# Reading a binder interface on a PadR-type domain, one edit at a time

The surface to be covered is a mixed patch: helix residues with aromatic and polar side chains, a strand carrying valine between arginines, and loops that add a tryptophan and more positive charge. It belongs to the Transcription regulator PadR N-terminal domain-containing protein from Candidatus Bathyarchaeota. The binder is a 73-residue minibinder. Every pose here, and every change in binding, is computed by a model from predicted interfaces; nothing has been measured.

Target: MECTGSAELYLDQLIKRLIINLLDIHLLRILQKKPLWGYKIKKFIETTYGIKIRHSILYPTLNELEKNGFLDSQKKTKSGRVRKVYKITEKGKKYIESYYYILNDQIHNKDLI

Starting binder: SNEADERFRQHTKNNYGFVDAEGDKAVRLAKDAGADLSDPDFIRRLGNAYDELADDPDKVIEAFEASVKEVLQ

Co-folded model of the target and the binder:
């Protein structure tokens, strides 16, 4: 059985760096689809990107985004337990748009001219 | 009591997503088990254990208690 996974391992490491180092952006992207609570956000990241994200990384990031006005949260009771449900704000949507503008320049090598 | 208890309660809200009475329960459970709530090594090891043990969002207090016991054994 041959190990053909070195390029895949390198790609997996790149994906992890992209998601973790820009976690604030990617949390906003996820919440753009619909409001979610922390457990569901964590689960989405695990299933979609293959990254097991720590509570001590996720929740402070969500709290900072809310503190700066990129997210709102609302307490909701589900099955008798209170949960914080996070929702993207208009400020958060504008921040994502700025991020995409920067990426578009990079994709087209406009920043290298 | 006091400043250490409140700091730890806030830590559980800010880092574990605990809400309402969950933070108060966490303080009581950790103190009853003999933890030093201001010890940075305890805090770090607790977070690692909790990340491994917390699998059910409806059982966060149970996972927290198990994590405290694991760290202190």

In the starting pose, the binder's helix 1 lies near the target's helix residues, where N15 pairs backbone to backbone with target S56. Helix 3 brings Y50 against target H55, while D51 forms a salt bridge with target R54 and hydrogen bonds to H55. On the other side, binder E22 forms a salt bridge with target R81, V19 packs on V82 and K84, and P57 rests on W37 and Y39.

Each mutant below is built on the current lead, and its edits are kept only if it outranks that lead. The starting design is the first lead.

## Y16→F, G47→S and D55→P

Problem: One edit falls in binder helix 1, one in helix 3 and one in the loop after it. What happens when all are made together?

Solution: The mutant is predicted to impair binding severely, so the current lead stays. In the lead, Y16 lightly touches target H55 and Y59, G47 brushes R54, and D55 brushes Y39. In the mutant, the model finds no placement it can trust, so no new contacts can be read. Proline's rigidity at 55 may contribute, but the edits are not separated.

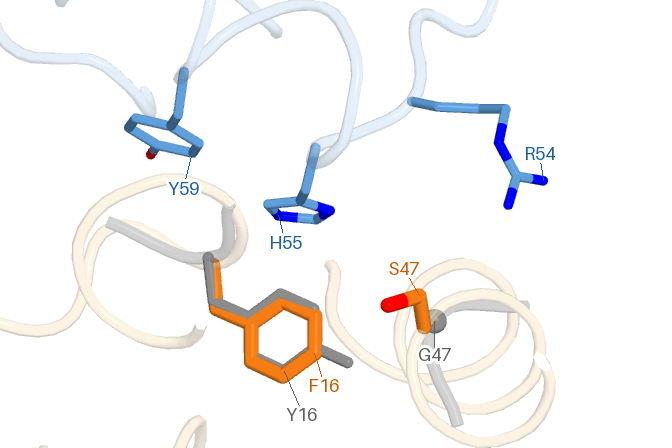
Close-up of Y16→F and G47→S near target R54, H55 and Y59, with the old side chains gray, the new ones orange and the target's residues blue. The close-ups each come from a single predicted structure, whose polar contacts are dashed; the text follows the consensus of the predictions, so the two can differ.

## K13→E, N48→S and Y50→V

Problem: K13 is in binder helix 1; N48 and Y50 are in helix 3. Can this mutant replace the current lead?

Solution: It cannot: the modelled interface deteriorates drastically. Before the edits, N48 hydrogen-bonds to target R54, Y50 packs on H55, and K13 makes a slight contact with N63. Afterwards the predicted pose is too uncertain to interpret. One likely factor is that V50 has no aromatic ring to set against H55, though the other edits may matter as much.

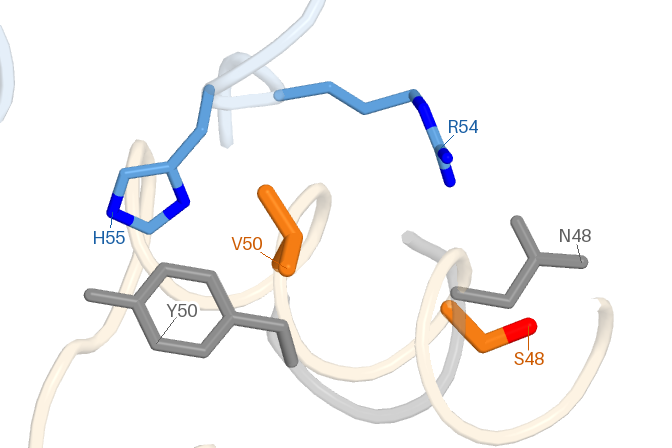
Close-up of Y50→V and N48→S, laid onto the earlier design's pose, with target R54 and H55.

## D20→E, E22→S and D51→N

Problem: These edits alter acidic residues, D20 and E22 in binder helix 2 and D51 in helix 3. One changes only the length of the acid; the others remove the charge. How does binding respond?

Solution: This mutant is expected to reduce affinity by a large margin, and it is set aside. The lead's D20, E22 and D51 form salt bridges with target K75, R81 and R54 respectively, and D51 also hydrogen-bonds to H55. No dependable pose remains after the change. The loss of negative charge opposite arginines is a reasonable explanation, shared between S22 and N51.

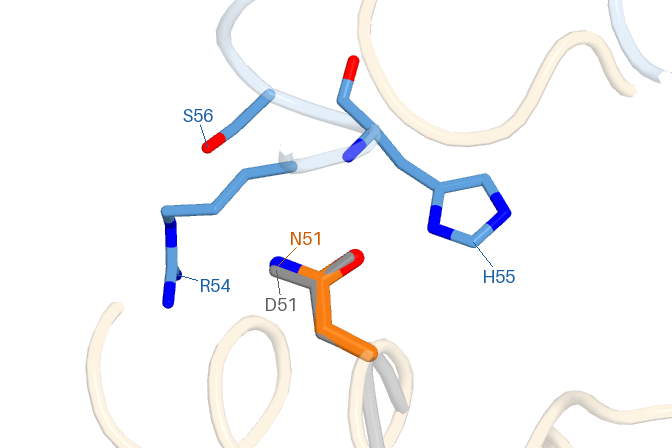
Close-up of D51→N, laid onto the earlier design's pose, with target R54, H55 and S56.

## Y16→F and D51→E

Problem: Y16→F returns with a different partner, D51→E in helix 3, which keeps the acid but lengthens it. Is this pair helpful, harmless or harmful?

Solution: The pair is predicted to be helpful, and the mutant becomes the current lead with F16 and E51. F16 touches target H55 and Y59 as lightly as Y16 did. E51 still packs on R54, though without the salt bridge, and it now packs on H55 and hydrogen-bonds to both H55 and S56. The longer acid may be what reaches S56, but this trial cannot divide the credit between the edits.

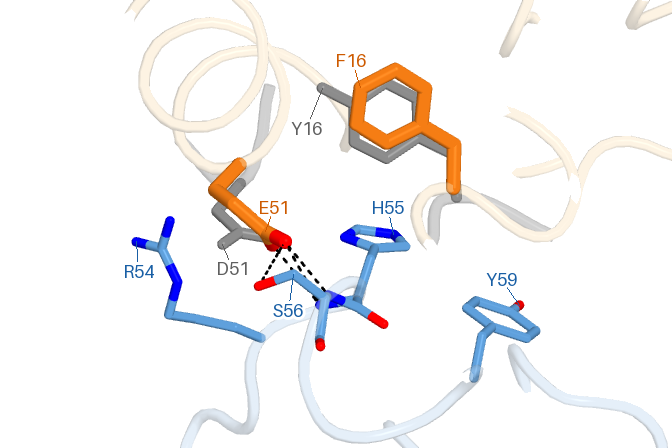
Close-up of D51→E and Y16→F with target R54, H55, S56 and Y59.

## F16→I, V19→S and P57→S

Problem: Here a helix 1 aromatic becomes aliphatic, and nonpolar residues in separate binder loops become serines. Does the interface tolerate it?

Solution: The mutant is predicted to diminish binding greatly, and the lead is unchanged. In that lead, V19 packs on target K75 and V82, P57 packs on W37 and Y39, and F16 only grazes H55 and Y59. The mutant has no reliable pose. Serine offers less nonpolar surface than proline to the target's aromatic pair, which probably hurts, although the F16 and V19 edits are tested at the same time.

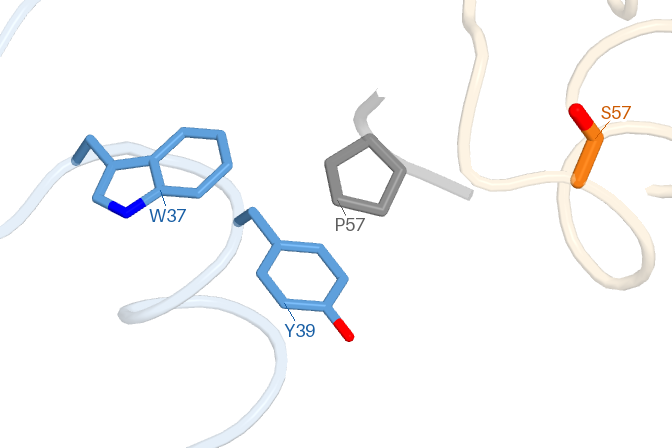
Close-up of P57→S, laid onto the earlier design's pose, with target W37 and Y39.

## F18→L and E51→V

Problem: F18 sits in the loop after binder helix 1, and E51 sits in helix 3. What follows from trimming the first and making the second nonpolar?

Solution: Affinity is expected to fall steeply, so neither edit is kept. F18 has no lasting contact with the target in the lead, whereas E51 packs on target R54 and H55 and hydrogen-bonds to H55 and S56. The model gives no clear pose for the mutant. Valine can offer neither the charge nor the side-chain hydrogen bonds of glutamate, a likely part of the loss.

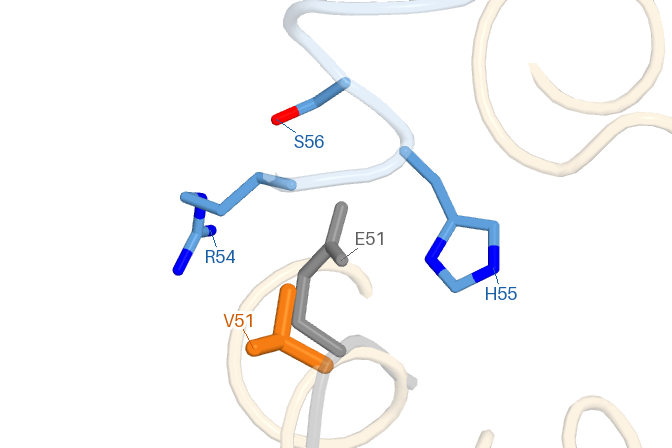
Close-up of E51→V, laid onto the earlier design's pose, with target R54, H55 and S56.

## K13→I, V19→D and E51→D

Problem: Helix 1 loses a lysine, the following loop gains an acid, and position 51 returns to aspartate. Does the mutant overtake the current lead?

Solution: It does: the modelled interface improves, and I13, D19 and D51 are carried forward. D19's side chain hydrogen-bonds to the backbone of target V82 while still packing on V82. D51 regains its salt bridge with R54 but gives up the hydrogen bonds to S56. I13 loses K13's faint touch on N63. Elsewhere, the salt bridges from binder D20 to K75 and from D58 to R83 disappear, so the contacts alone do not explain the gain.

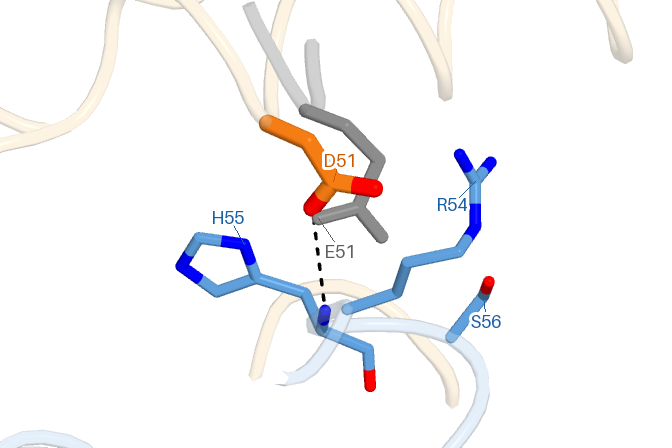
Close-up of E51→D with target R54, H55 and S56.

## Y50→N and P57→R

Problem: An aromatic in binder helix 3 and a proline in the loop beyond it both give way to more polar residues. What does the model predict?

Solution: It predicts serious harm to binding, and the lead remains. There, Y50 packs on target H55 and P57 on W37 and Y39; in the mutant, no pose is convincing. N50 lacks an aromatic ring and R57 brings a charge to a spot beside aromatics, so a poorer match is plausible at either position. The trial does not say which costs more.

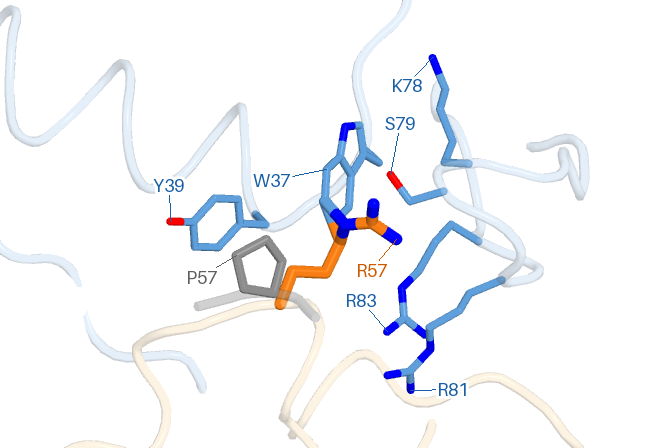
Close-up of P57→R with target W37, Y39, K78, S79, R81 and R83.

## F16→W, D19→E and Y50→F

Problem: These are conservative edits: aromatic for aromatic in helices 1 and 3, acid for acid in the loop at 19. Are they harmless?

Solution: Far from it; the mutant is predicted to impair binding heavily and is dropped. Yet the pose survives. W16 lightly touches target S56 as well as H55 and Y59, and F50 still packs on H55. E19 packs on V82 but loses D19's hydrogen bond to its backbone. Binder D20 even regains a salt bridge with K75, and P57 gains a backbone hydrogen bond to R83. The lost bond may matter, but the contacts do not account for so large a drop.

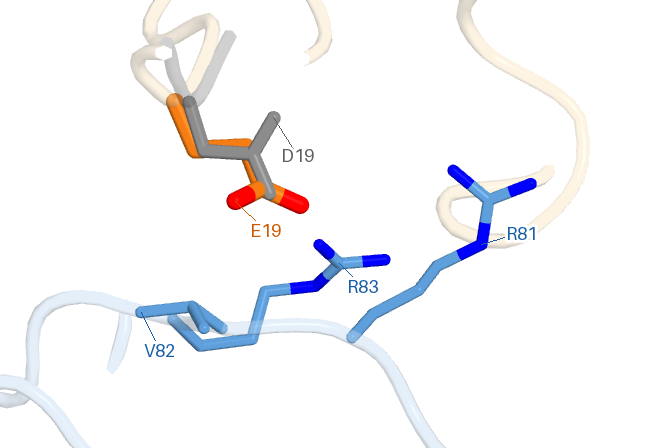
Close-up of D19→E with target R81, V82 and R83.

## F16→I and E62→V

Problem: F16 in binder helix 1 is made aliphatic again, now alongside E62→V in helix 4. Where does this mutant rank?

Solution: Below the current lead: binding is predicted to be plainly weaker, though not drastically so. I16 touches target H55 and Y59 as faintly as F16 does. V62 loses E62's slight contact with R81, where the missing negative charge may be a cost. N14 gains a backbone hydrogen bond to N63, while N15 no longer packs on S56. The lead keeps F16 and E62.

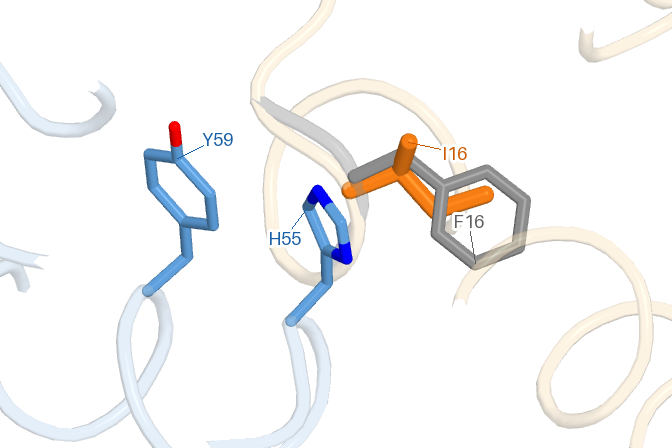
Close-up of F16→I with target H55 and Y59.

## N14→E, D51→K and K59→F

Problem: Helix 1 gains an acid, position 51 switches from negative to positive, and a loop lysine becomes aromatic. How does the interface fare?

Solution: The modelled interface deteriorates sharply, and none of the edits survives. The lead's D51 pairs with target R54 and hydrogen-bonds to H55; N14 lightly touches Y59, P60 and N63, and K59 grazes R81. The mutant yields no firm pose. K51 would place positive charge near the positive R54, a probable source of trouble, with the other edits' shares unknown.

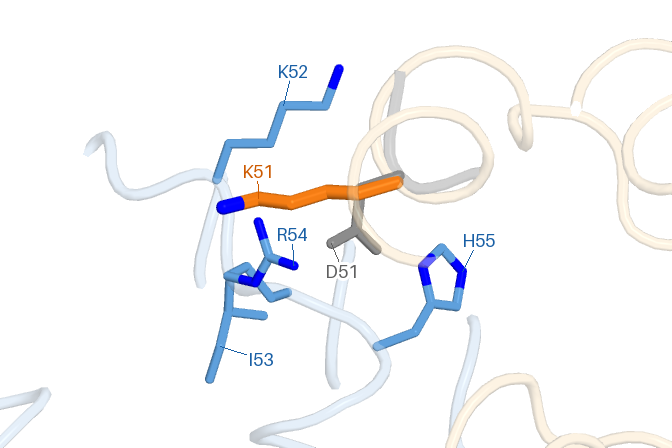
Close-up of D51→K, laid onto the earlier design's pose, with target K52, I53, R54 and H55.

## N15→F, F18→W and D19→N

Problem: A small polar residue in helix 1 becomes a large aromatic, while the neighbouring loop takes tryptophan and asparagine. Does the added bulk pay?

Solution: No. Affinity is expected to drop severely, and the lead stands. F15 packs on target S56 and P60, but the backbone pairing between N15 and S56 is gone. W18 swaps a faint touch on R83 for one on R81. N19 keeps the hydrogen bond to V82's backbone but not the packing. P57 and V60 gain contacts with R81, while D58 loses its backbone hydrogen bond there. The bulk at 15 may disturb the pairing with S56.

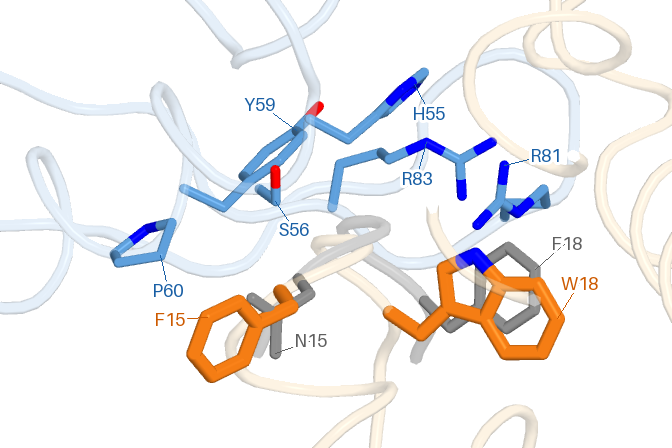
Close-up of N15→F and F18→W with target H55, S56, Y59, P60, R81 and R83.

## G47→Q, D51→E and D58→G

Problem: Helix 3 receives a longer side chain at 47 and a longer acid at 51, while the loop residue D58 loses its side chain. Does the balance favor the mutant?

Solution: It does: the mutant is predicted to boost binding, and Q47, E51 and G58 join the current lead. G47 barely met target R54, whereas Q47 packs on S56. E51 trades the R54 salt bridge for packing on H55 and hydrogen bonds to the backbone of S56, keeping those to H55. G58 gives up hydrogen bonds to S79 and R81. Q47's extra length may help it cover S56, though no edit is isolated.

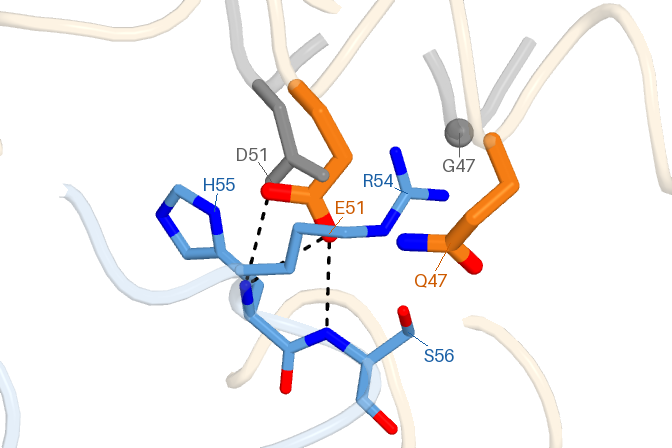
Close-up of D51→E and G47→Q with target R54, H55 and S56.

## N14→Q, F18→Y and E22→Q

Problem: These edits are modest in size, spread over helix 1, the next loop and helix 2, but E22→Q removes a charge. Is size enough to preserve binding?

Solution: Apparently not: binding is predicted to suffer a large loss, and the edits are discarded. E22 packs on target R81 and forms salt bridges with R81 and R83 in the lead. N14 and F18 make only light contacts, with Y59, P60 and N63 and with R83. The mutant lacks a credible pose. Q22 is about as large as glutamate but neutral, so the missing charge is a sensible suspect.

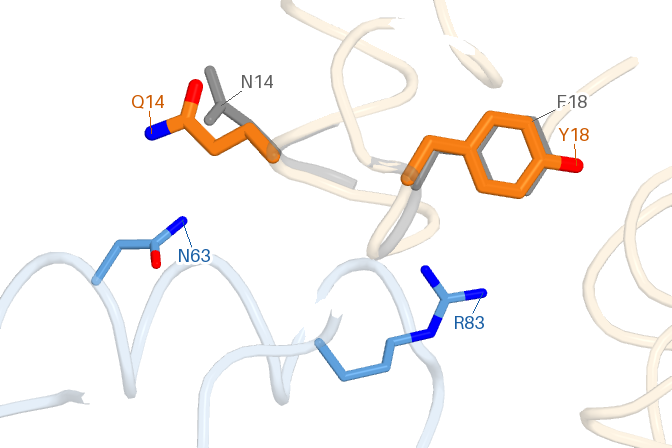
Close-up of N14→Q and F18→Y, laid onto the earlier design's pose, with target N63 and R83.

## I13→M, D19→M and D32→E

Problem: Methionine enters helix 1 and the following loop, while an acid in helix 2 grows longer. Which way does the ranking move?

Solution: Hardly at all: the mutant is predicted to be harmless, about level with the lead, which is therefore kept. M19 loses D19's hydrogen bond to target V82 but packs more widely, on K75, V82, R83 and K84. M13 brushes N63, and position 32 has no lasting target contact before or after. P57 also gains a backbone hydrogen bond to R83. Broader nonpolar packing may offset the lost polar bond.

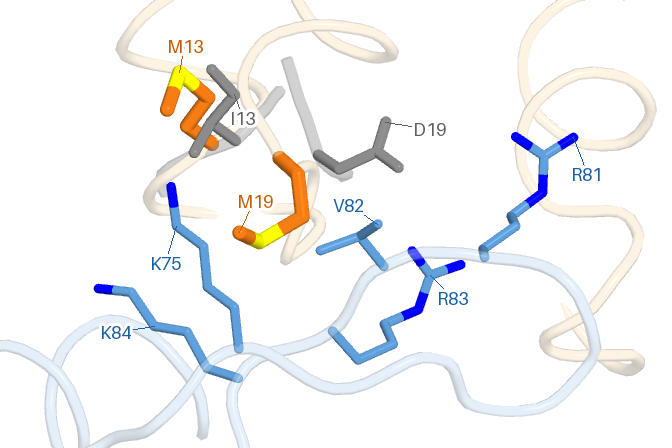
Close-up of D19→M and I13→M with target K75, R81, V82, R83 and K84.

## N14→A, E51→D and V60→Q

Problem: A helix 1 side chain is cut back, position 51 returns to aspartate, and helix 4 gains a polar residue. Does the lead change?

Solution: It does not, because the mutant is predicted to diminish binding dramatically. The pose still holds: D51 recovers a salt bridge with target R54 and hydrogen-bonds to H55 and S56, and Q60 gains a hydrogen bond to R83. Against that, A14 loses a light touch on N63, and N15 stops packing on S56. These losses look too small to explain the result.

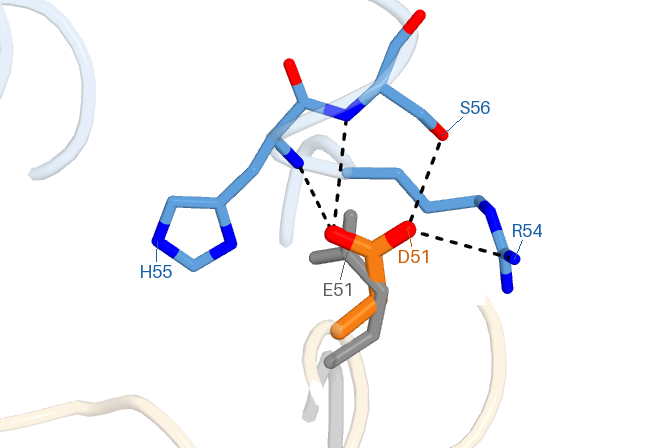
Close-up of E51→D with target R54, H55 and S56.

## F16→Y, G23→A and E51→D

Problem: Positions 16 and 51 go back to their starting residues, and helix 2 takes an alanine at 23. Is anything lost?

Solution: A great deal, by prediction: the mutant is expected to reduce affinity strongly, and the lead holds. Y16 touches target H55 and Y59 just as lightly as F16. A23, like G23, has no steady contact. D51 regains the R54 salt bridge but no longer packs on H55, and N15 again loses its packing on S56. The contacts give only a partial account.

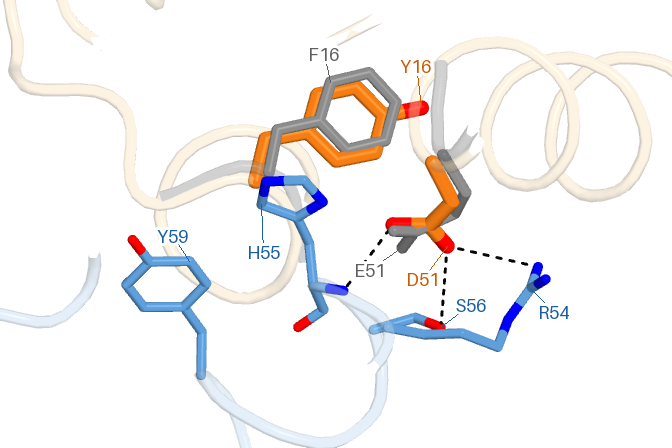
Close-up of E51→D and F16→Y with target R54, H55, S56 and Y59.

## N15→R, Q47→N and E51→K

Problem: Positive residues enter helices 1 and 3, and Q47 is shortened by one step. What becomes of the contacts around target S56?

Solution: They can no longer be read with any confidence, and binding is predicted to be badly harmed. In the lead, N15 pairs with and packs on S56, Q47 packs on S56, and E51 engages R54, H55 and S56. R15 and K51 add positive charge where the target already presents R54, which probably works against binding. The lead is retained.

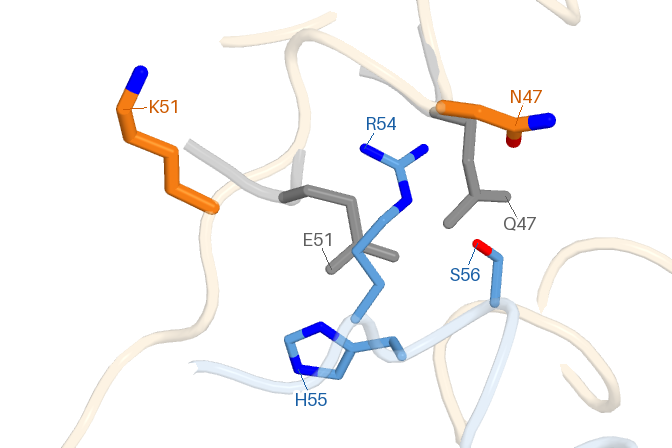
Close-up of E51→K and Q47→N, laid onto the earlier design's pose, with target R54, H55 and S56.

## The design that remains

The overall best is the lead formed by G47→Q, D51→E and D58→G, which also carries K13→I, Y16→F and V19→D. It is predicted to bind far better than the starting design, with a confident modelled interface.

Final binder: SNEADERFRQHTINNFGFDDAEGDKAVRLAKDAGADLSDPDFIRRLQNAYEELADDPGKVIEAFEASVKEVLQ

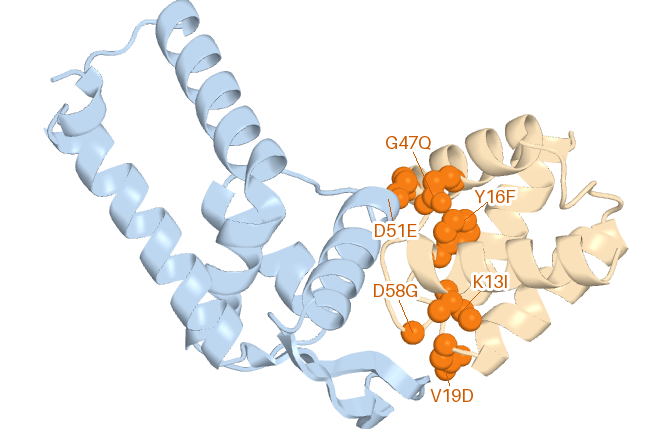
The whole final complex, with the target pale blue, the binder pale orange and the side chains that differ from the start shown as orange spheres.

## What this target wants from a binder

The predictions favor an acid at binder position 51, facing target R54, H55 and S56. Asparagine, valine and lysine all appear in mutants that fall sharply. Aspartate and glutamate each occur in successful leads, so the choice between them seems to depend on the rest of the design. A second acid, E22, suits target R81 and R83; both neutral replacements accompany large losses.

Between these sites, Y50 belongs against target H55. Even phenylalanine appears in a losing mutant, but its partners also changed. P57 suits the aromatic pair W37 and Y39, and neither serine nor arginine is tolerated in the combinations tried. Near S56, a small polar N15 is favored over bulky phenylalanine or arginine, and Q47 is favored over the shorter residues tried there.

Position 19 is more flexible: aspartate, which bonds to the backbone of V82, and methionine, which packs broadly, rank about equally in their settings. At 16, phenylalanine is present in the best design, but its contacts are light and its own effect is never isolated.

What to avoid, then, is positive charge near R54, loss of negative charge opposite the target's arginines, and polar replacements beside W37 and Y39. Good contacts are not a guarantee either: several mutants keep a clear pose and much of their bonding, yet are still predicted to bind far less well.